# Side-chain changes in a minibinder against a DUF2384 domain

A phenylalanine in a loop near the N-terminus marked this site on the DUF2384 domain-containing protein from an Acidimicrobiia bacterium. The site also took in a glycine-rich loop between two strands, a helix and the C-terminal tail. All structures and binding effects described here were computed, and none was measured.

Target sequence: MDGLTFLGPFLTRAEFSRLTGMSGRQVALRPDLLRIHGPLGEAYFAFQLDGCAIHPALGSVVHSLKDDYDDLAIADWLIHPHERLGRITPLRALRSRWSAEDVLLAAKEAGPRTE

Starting binder sequence: MVREFLEKVKRMAKESGSSMLSIFVPIVEFYIELFEELGGEDDPEPEKELMRWFMKMLEKILRRL

Computed backbone of the complex, before any changes:
């Protein structure tokens, strides 16, 4: 089942709120979500959902990386294959059996771009 | 103006092979769709504001390539 295709690659705050059952304020205040702040409101990356919930391991990685990187850089990193992960993307690794800690160790070697 | 920008970014993403530009394409599409839902017929300022934001985002992305 490809729920992300049904909902598109991005969700408004209202759509994210509806799918998760969180209030709009709760969504806006979550420290473990990737989002884009545009002039017409926020856009949330749909790949962060596992069914109707924020993916726990992905949320942990995002929360840790947001101290040093902006959201677009983190999203870009999540979709690039990495040698330390067996040539799979961090996003795929987190949705399989890799722990957030092991993925964060890979980020220290070849993490998101800074600038 | 915004739809022309989208086509330019699509071309840039294809030519460069950049994943970051490839991610930017659907972001631009998302905000254009939101803008079009507003139907700002009598005020060009919302489209100009969106274009300014798109250009700032693009500049930021290109510096990382």
């Amino acid at each position: 089942m490809d729920g992300l295709t049904f909902l598109g690659p991005f969700l408004t705050r209202a759509e994210f709120s509806r799918l998760t059952g969180m209030s709009g304020r709760q969504v806006a205040l979550r420290p473990d979500l990737l989002r884009i702040h545009g002039p017409l409101g926020e856009a949330y990356f749909a790949f962060q959902l596992d069914g109707c919930a924020i993916h726990p391991a992905l949320g942990s990685v995002v929360h840790s990386l947001k101290d040093d990187y902006d959201d677009l850089a983190i999203a870009d990193w999540l979709i690039h294959p990495h040698e330390r992960l067996g040539r799979i993307t961090p996003l795929r690794a987190l949705r399989s059996r890799w722990s957030a800690e092991d993925v964060l160790l890979a980020a220290k070697e070849a993490g998101p771009r800074t600038e | 103006m915004v739809r022309e920008f989208l086509e330019k970014v699509k071309r840039m993403a294809k030519e460069s092979g950049s994943s970051m530009l490839s991610i930017f394409v659907p972001i631009v599409e998302f905000y254009i769709e939101l803008f079009e839902e507003l139907g700002g017929e009598d005020d060009p300022e919302p489209e100009k504001e969106l274009m300014r934001w798109f250009m700032k985002m693009l500049e930021k992305i290109l510096r990382r390539l």

The 65-residue binder met the target through its second and third helices. Each variant carried two binder mutations and was compared with the baseline, the best design up to that point.

## Variant 1

Y31→F in helix 2 was paired with L50→M in helix 3. Y31 had hydrogen-bonded to the target's backbone at I36, G38, G41 and A43, while L50 touched target P39. Predicted binding was essentially unchanged, and the baseline stayed. F31 lost the hydrogen bonds but still lay along the glycine-rich loop, and M50 also reached target L40. Extra nonpolar contact may have offset the missing hydroxyl.

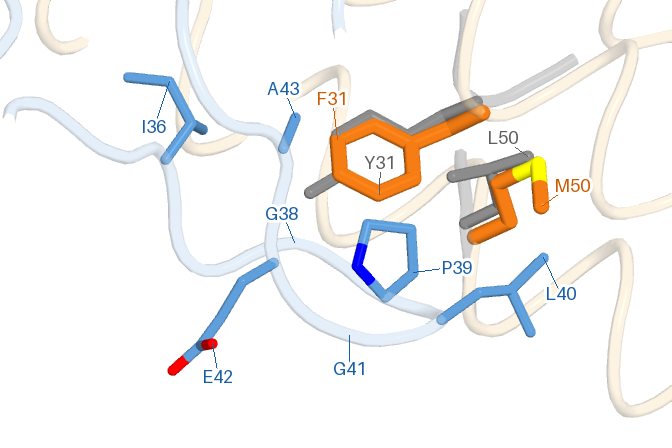
Y31→F and L50→M beside target residues I36 and G38 to A43, with old side chains in gray, new ones in orange and the target in blue. These views use one predicted model apiece and draw its polar contacts as dashes; some don't hold up in repeat predictions, and the text doesn't count them.

## Variant 2

I27→V and F30→R both altered helix 2. I27 had contacted the target's F10 and I36, and F30 its F10, L11, T12 and A43. The pair was expected to hurt binding severely. No reliable bound arrangement emerged, so new contacts could not be assigned. Shortening one side chain and charging its neighbor plausibly disrupted a largely nonpolar patch.

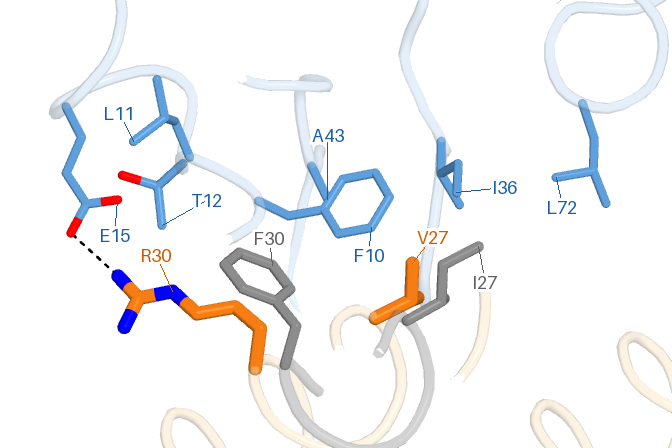
F30→R and I27→V near target F10, L11, T12, I36 and A43.

## Variant 3

M20→E replaced a residue lying against the target's L72 and D76. W53→F replaced one that covered target I36, G38 and P39 and hydrogen-bonded to the H37 backbone. Together they were expected to help, and both entered the baseline.

F53 fitted against I36 through P39 without that bond, and binder M57 now reached I36. E20 kept the earlier contacts and added a backbone hydrogen bond to D76, although it put two negative charges close together. The smaller ring may have let helix 3 settle better, but neither mutation was tested alone.

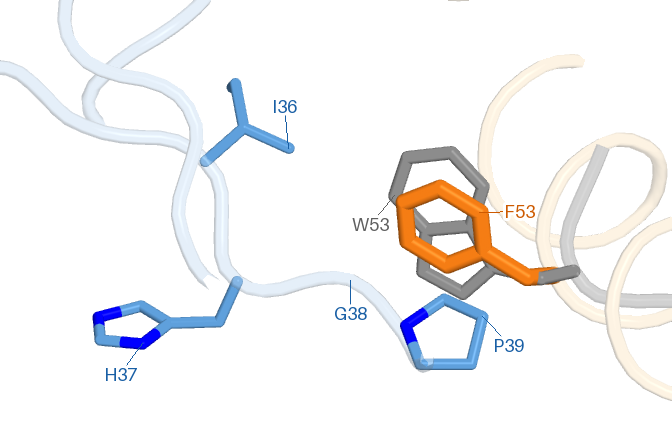
W53→F beside target I36, H37, G38 and P39.

## Variant 4

P26→K changed a helix 2 residue that touched target F10, and P46→M a helix 3 residue with no steady target contact. This combination was expected to help and became the baseline. K26 lay against the target's P9, M46 reached its L40, and binder I23 gained contact with its F45. Proline lacks the amide hydrogen used in helical bonding, so steadier helices may have contributed alongside the added packing.

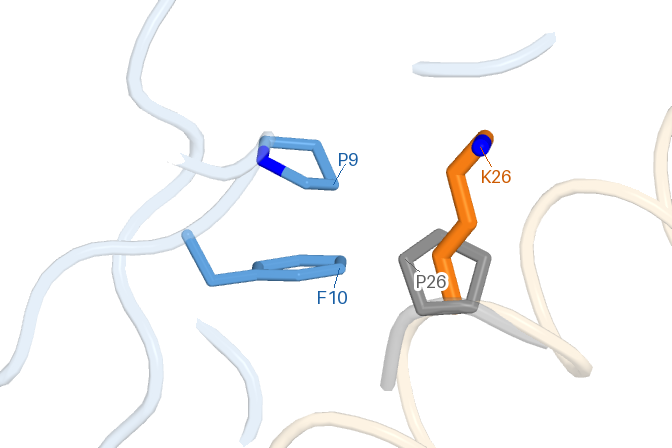
P26→K next to target P9 and F10.

## Variant 5

F24→L in helix 2 and D42→E in a loop changed residues that had no lasting contact with the target. Little effect on binding was predicted, and neither was kept. The replacements also stayed clear of the target, consistent with these positions lying outside the interface.

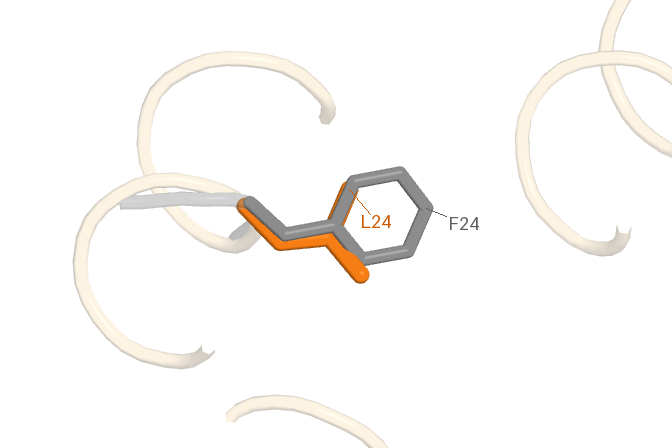
F24→L, with no target residue near enough to be drawn.

## Variant 6

E20→N was combined with E37→K, both in helix 2. E20 had rested on target L72 near D76, whereas E37 had no stable contact. The mutations were expected to hurt badly and were dropped. N20 only grazed L72 and D76, K37 remained unengaged, and binder R64 lost the target's R113 and T114. Asparagine may have been too short to maintain the packing, though the charge reversal at 37 could also have mattered.

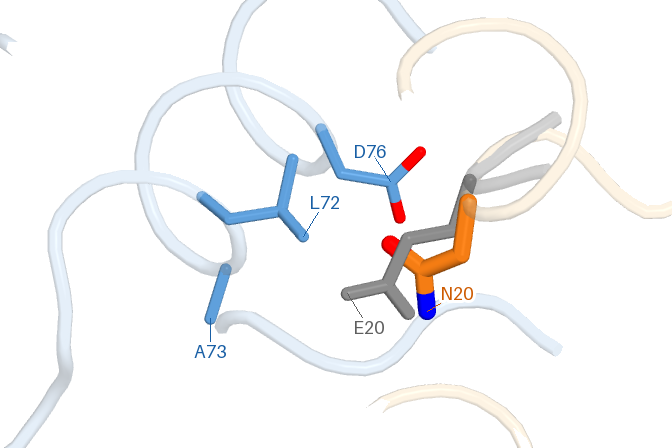
E20→N near target L72, A73 and D76.

## Variant 7

F30→L removed the ring spanning target F10, L11, T12 and A43, while E49→K reversed a charge lying against target P39. The changes were expected to hurt, so the baseline stood. L30 held only F10, K49 scarcely reached P39, and a salt bridge between binder K60 and target D70 disappeared. Leucine probably covered too little of the patch, although both positions lost contact.

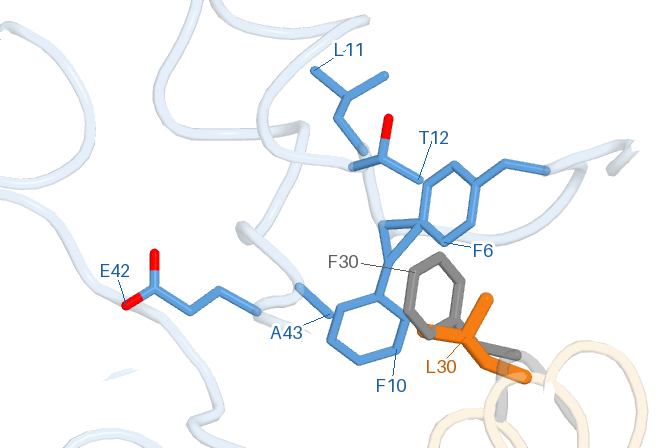
F30→L among target F6, F10, L11, T12, E42 and A43.

## Variant 8

S18→N and L65→M fell outside the helices. S18 had no steady target contact, and the terminal L65 merely brushed target R113. The pair was expected to help and was carried forward. N18 lightly touched R113, and M65 made no lasting contact. Binder E20 picked up target D76 and binder R63 picked up target E115, but these peripheral shifts did not clearly explain the gain.

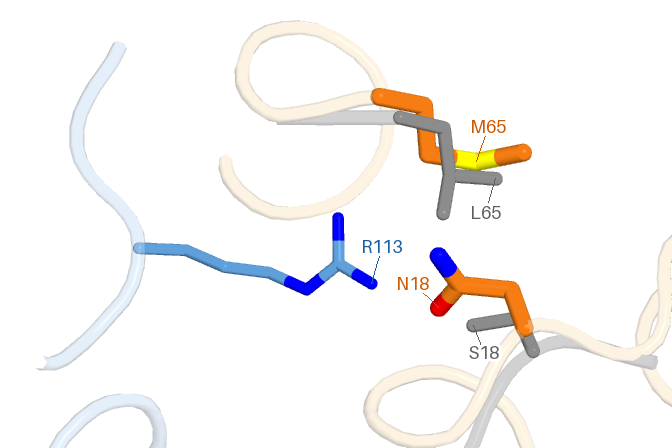
L65→M and S18→N near target R113.

## Variant 9

I27→V shortened the side chain against target F10 and I36, and F53→Y added a hydroxyl to the ring over target I36 through P39. A large loss of binding was predicted, and both were discarded. V27 kept its partners, but Y53 no longer touched I36. Packing around I36 may have loosened from both sides. Valine at 27 had also featured in the steep decline of variant 2, though never alone.

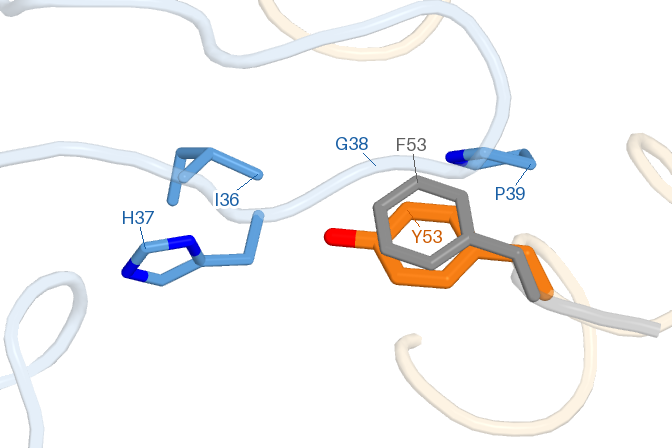
F53→Y beside target I36, H37, G38 and P39.

## Variant 10

F30→W enlarged the ring on target F10, L11, T12 and A43, while R63→A trimmed a helix 3 side chain touching target E115. This variant was expected to hurt and was set aside. W30 retained all but L11, and A63 no longer engaged the target. Either a poorer fit of the bulkier ring or the loss of a positive residue beside E115 could have been responsible.

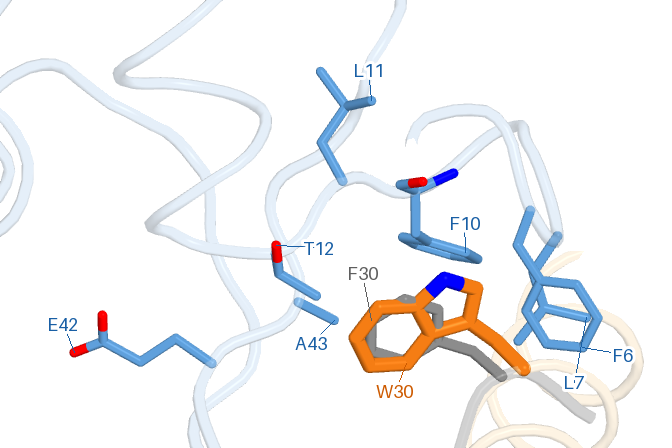
F30→W among target F6, L7, F10, L11, T12, E42 and A43.

## Variant 11

E20→A cut back a residue contacting the target's L72, D76 and R113, and I61→R replaced another that rested on L72. The two were expected to hurt greatly, leaving the baseline in place. A20 made only glancing contact with target D76 and H80, and the hydrogen bond from binder S19 moved from D76 to H80. R61 still touched L72, but that leucine had lost one partner and gained a charged one, probably an unfavorable exchange.

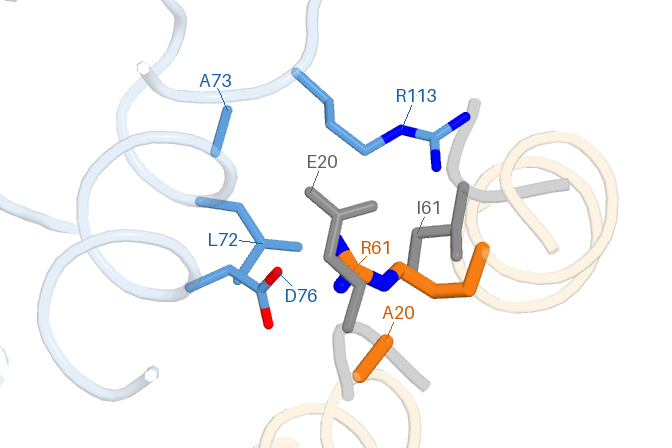
E20→A and I61→R near target L72, A73, D76 and R113.

## Variant 12

I27→Y put a ring where isoleucine had met target F10 and I36. R64→Y replaced an arginine that formed a salt bridge with target D70 and lay along R113, T114 and E115. Binding was predicted to suffer heavily, and neither was retained.

Y27 kept its partners and hydrogen-bonded to the target's H37 backbone, but binder Y31 lost its bonds to target I36 and G38. Y64 touched only R113 and E115. Crowding at the glycine-rich loop and the missing salt bridge were both plausible causes.

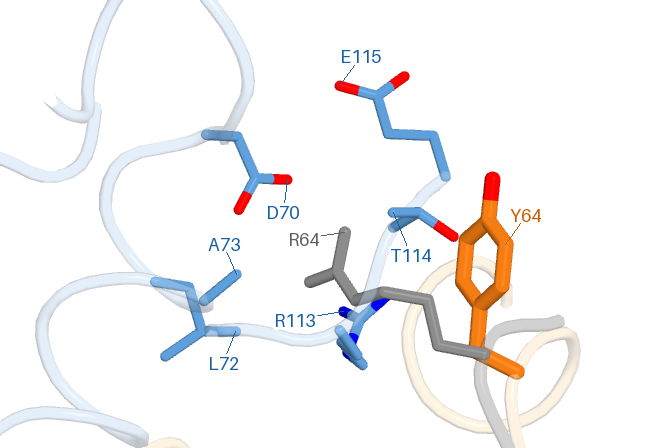
R64→Y near target D70, L72, A73, R113, T114 and E115.

## Variant 13

E20→W changed the residue on target L72, D76 and R113, and F30→D the one on target F10, L11, T12 and A43. These mutations were expected to hurt sharply and were not adopted. W20 lay against target A73 and R113, away from L72. D30 kept only F10 and hydrogen-bonded to the target's G8 backbone, while binder Y31 again lost its bonds to I36 and G38. Bulk at 20 and charge at 30 may have displaced helix 2.

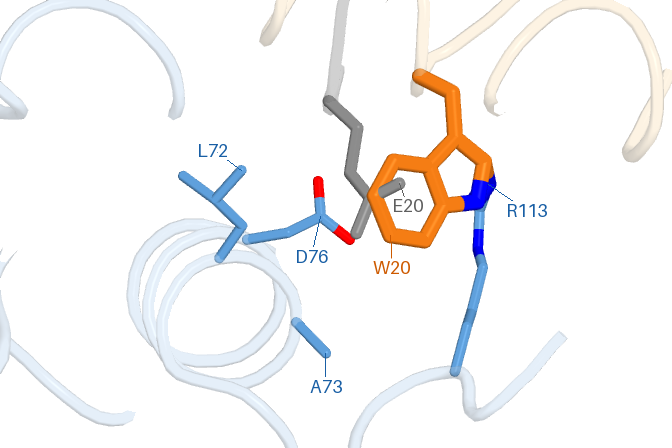
E20→W near target L72, A73, D76 and R113.

## Variant 14

F30→Y added a hydroxyl to the ring covering target F10, L11, T12 and A43. M57→L altered a helix 3 residue on target I36. The pair was expected neither to help nor to hurt appreciably, so the baseline held. Y30 gave up L11 but hydrogen-bonded to the target's E42 backbone, and L57 left I36 and just skimmed target L72. The new bond may have compensated for the lost packing.

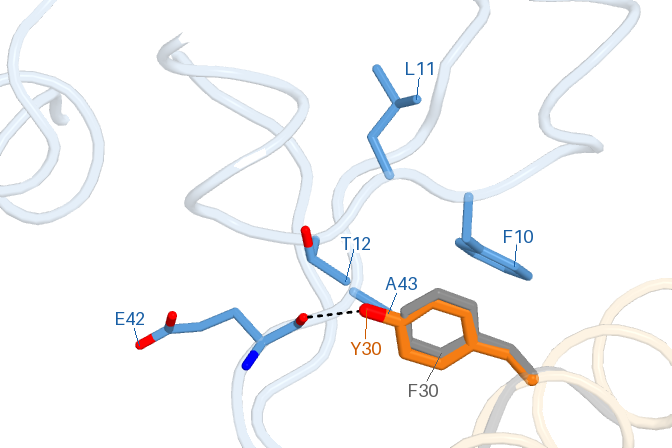
F30→Y beside target F10, L11, T12, E42 and A43.

## Variant 15

E20→L removed the charge from a residue that touched target L72, D76 and R113 and sat near the acidic D70. I61→V shortened the neighboring contact with L72. The combination was expected to hurt and was not kept. L20 retained L72 and D76 but lost R113, and V61 hardly reached L72. Any relief of charge repulsion was apparently outweighed by thinner packing or by losing an acid near R113.

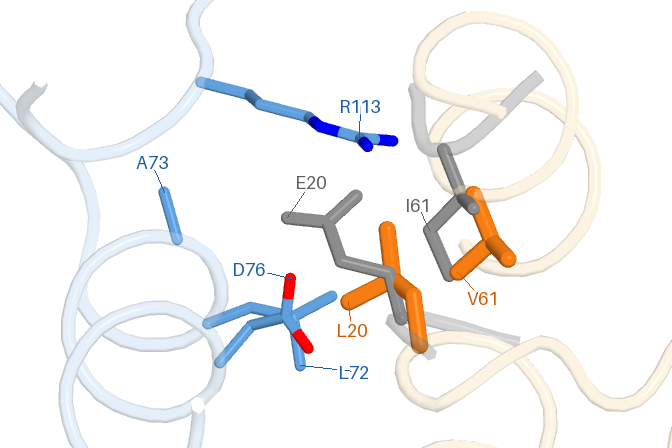
E20→L and I61→V near target L72, A73, D76 and R113.

## Variant 16

F30→Y, at the position facing target F10, L11, T12 and A43, was paired with R64→A, which removed the side chain bridging to target D70 and lining R113 through E115. This was expected to hurt, and the baseline remained. Y30 made the same contacts as in variant 14, whereas A64 had only faint contact with T114 and E115. Since that earlier variant was neutral, losing the arginine was the likelier cause, though M57→L also distinguished the two.

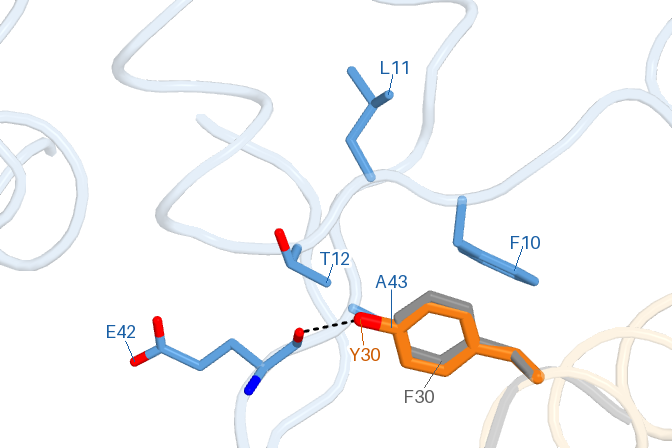
F30→Y against target F10, L11, T12, E42 and A43.

## The resulting design

Variant 8 was the best overall, carrying S18→N, M20→E, P26→K, P46→M, W53→F and L65→M. It was predicted to bind far better than the starting design, with a confidently modelled interface.

Final binder sequence: MVREFLEKVKRMAKESGNSELSIFVKIVEFYIELFEELGGEDDPEMEKELMRFFMKMLEKILRRM

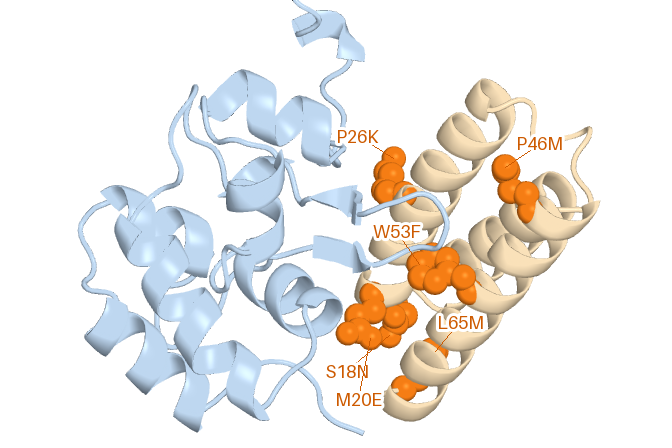
The final complex, with the target in pale blue, the binder in pale orange and side chains that differ from the start as orange spheres.

## What the predictions favored

Because mutations came in pairs, preferences at single positions remained inferences. The predictions favored nonpolar coverage of the target's F10 and I36, with isoleucine at binder position 27 and phenylalanine or tyrosine at 30. Binder Y31, L34, L38, M46, L50 and F53 enclosed the target's glycine-rich loop, and phenylalanine appeared tolerable at 31. The design without prolines at 26 and 46 was preferred.

At the target's helix, the favored binder placed I23 and I61 against L72 and hydrogen-bonded to D76 through S19. Glutamate at 20 featured in the best design despite nearby acids, perhaps because it reached both L72 and R113. Arginine at 64 paired with the target's D70 and lined its tail.

Changes to avoid, judged from the pairs predicted to weaken binding, included valine or tyrosine at 27, charged residues, leucine or tryptophan at 30, and tyrosine at 53. The same held for shorter or much bulkier residues at 20, a smaller or charged residue at 61, and removal of the arginine at 64.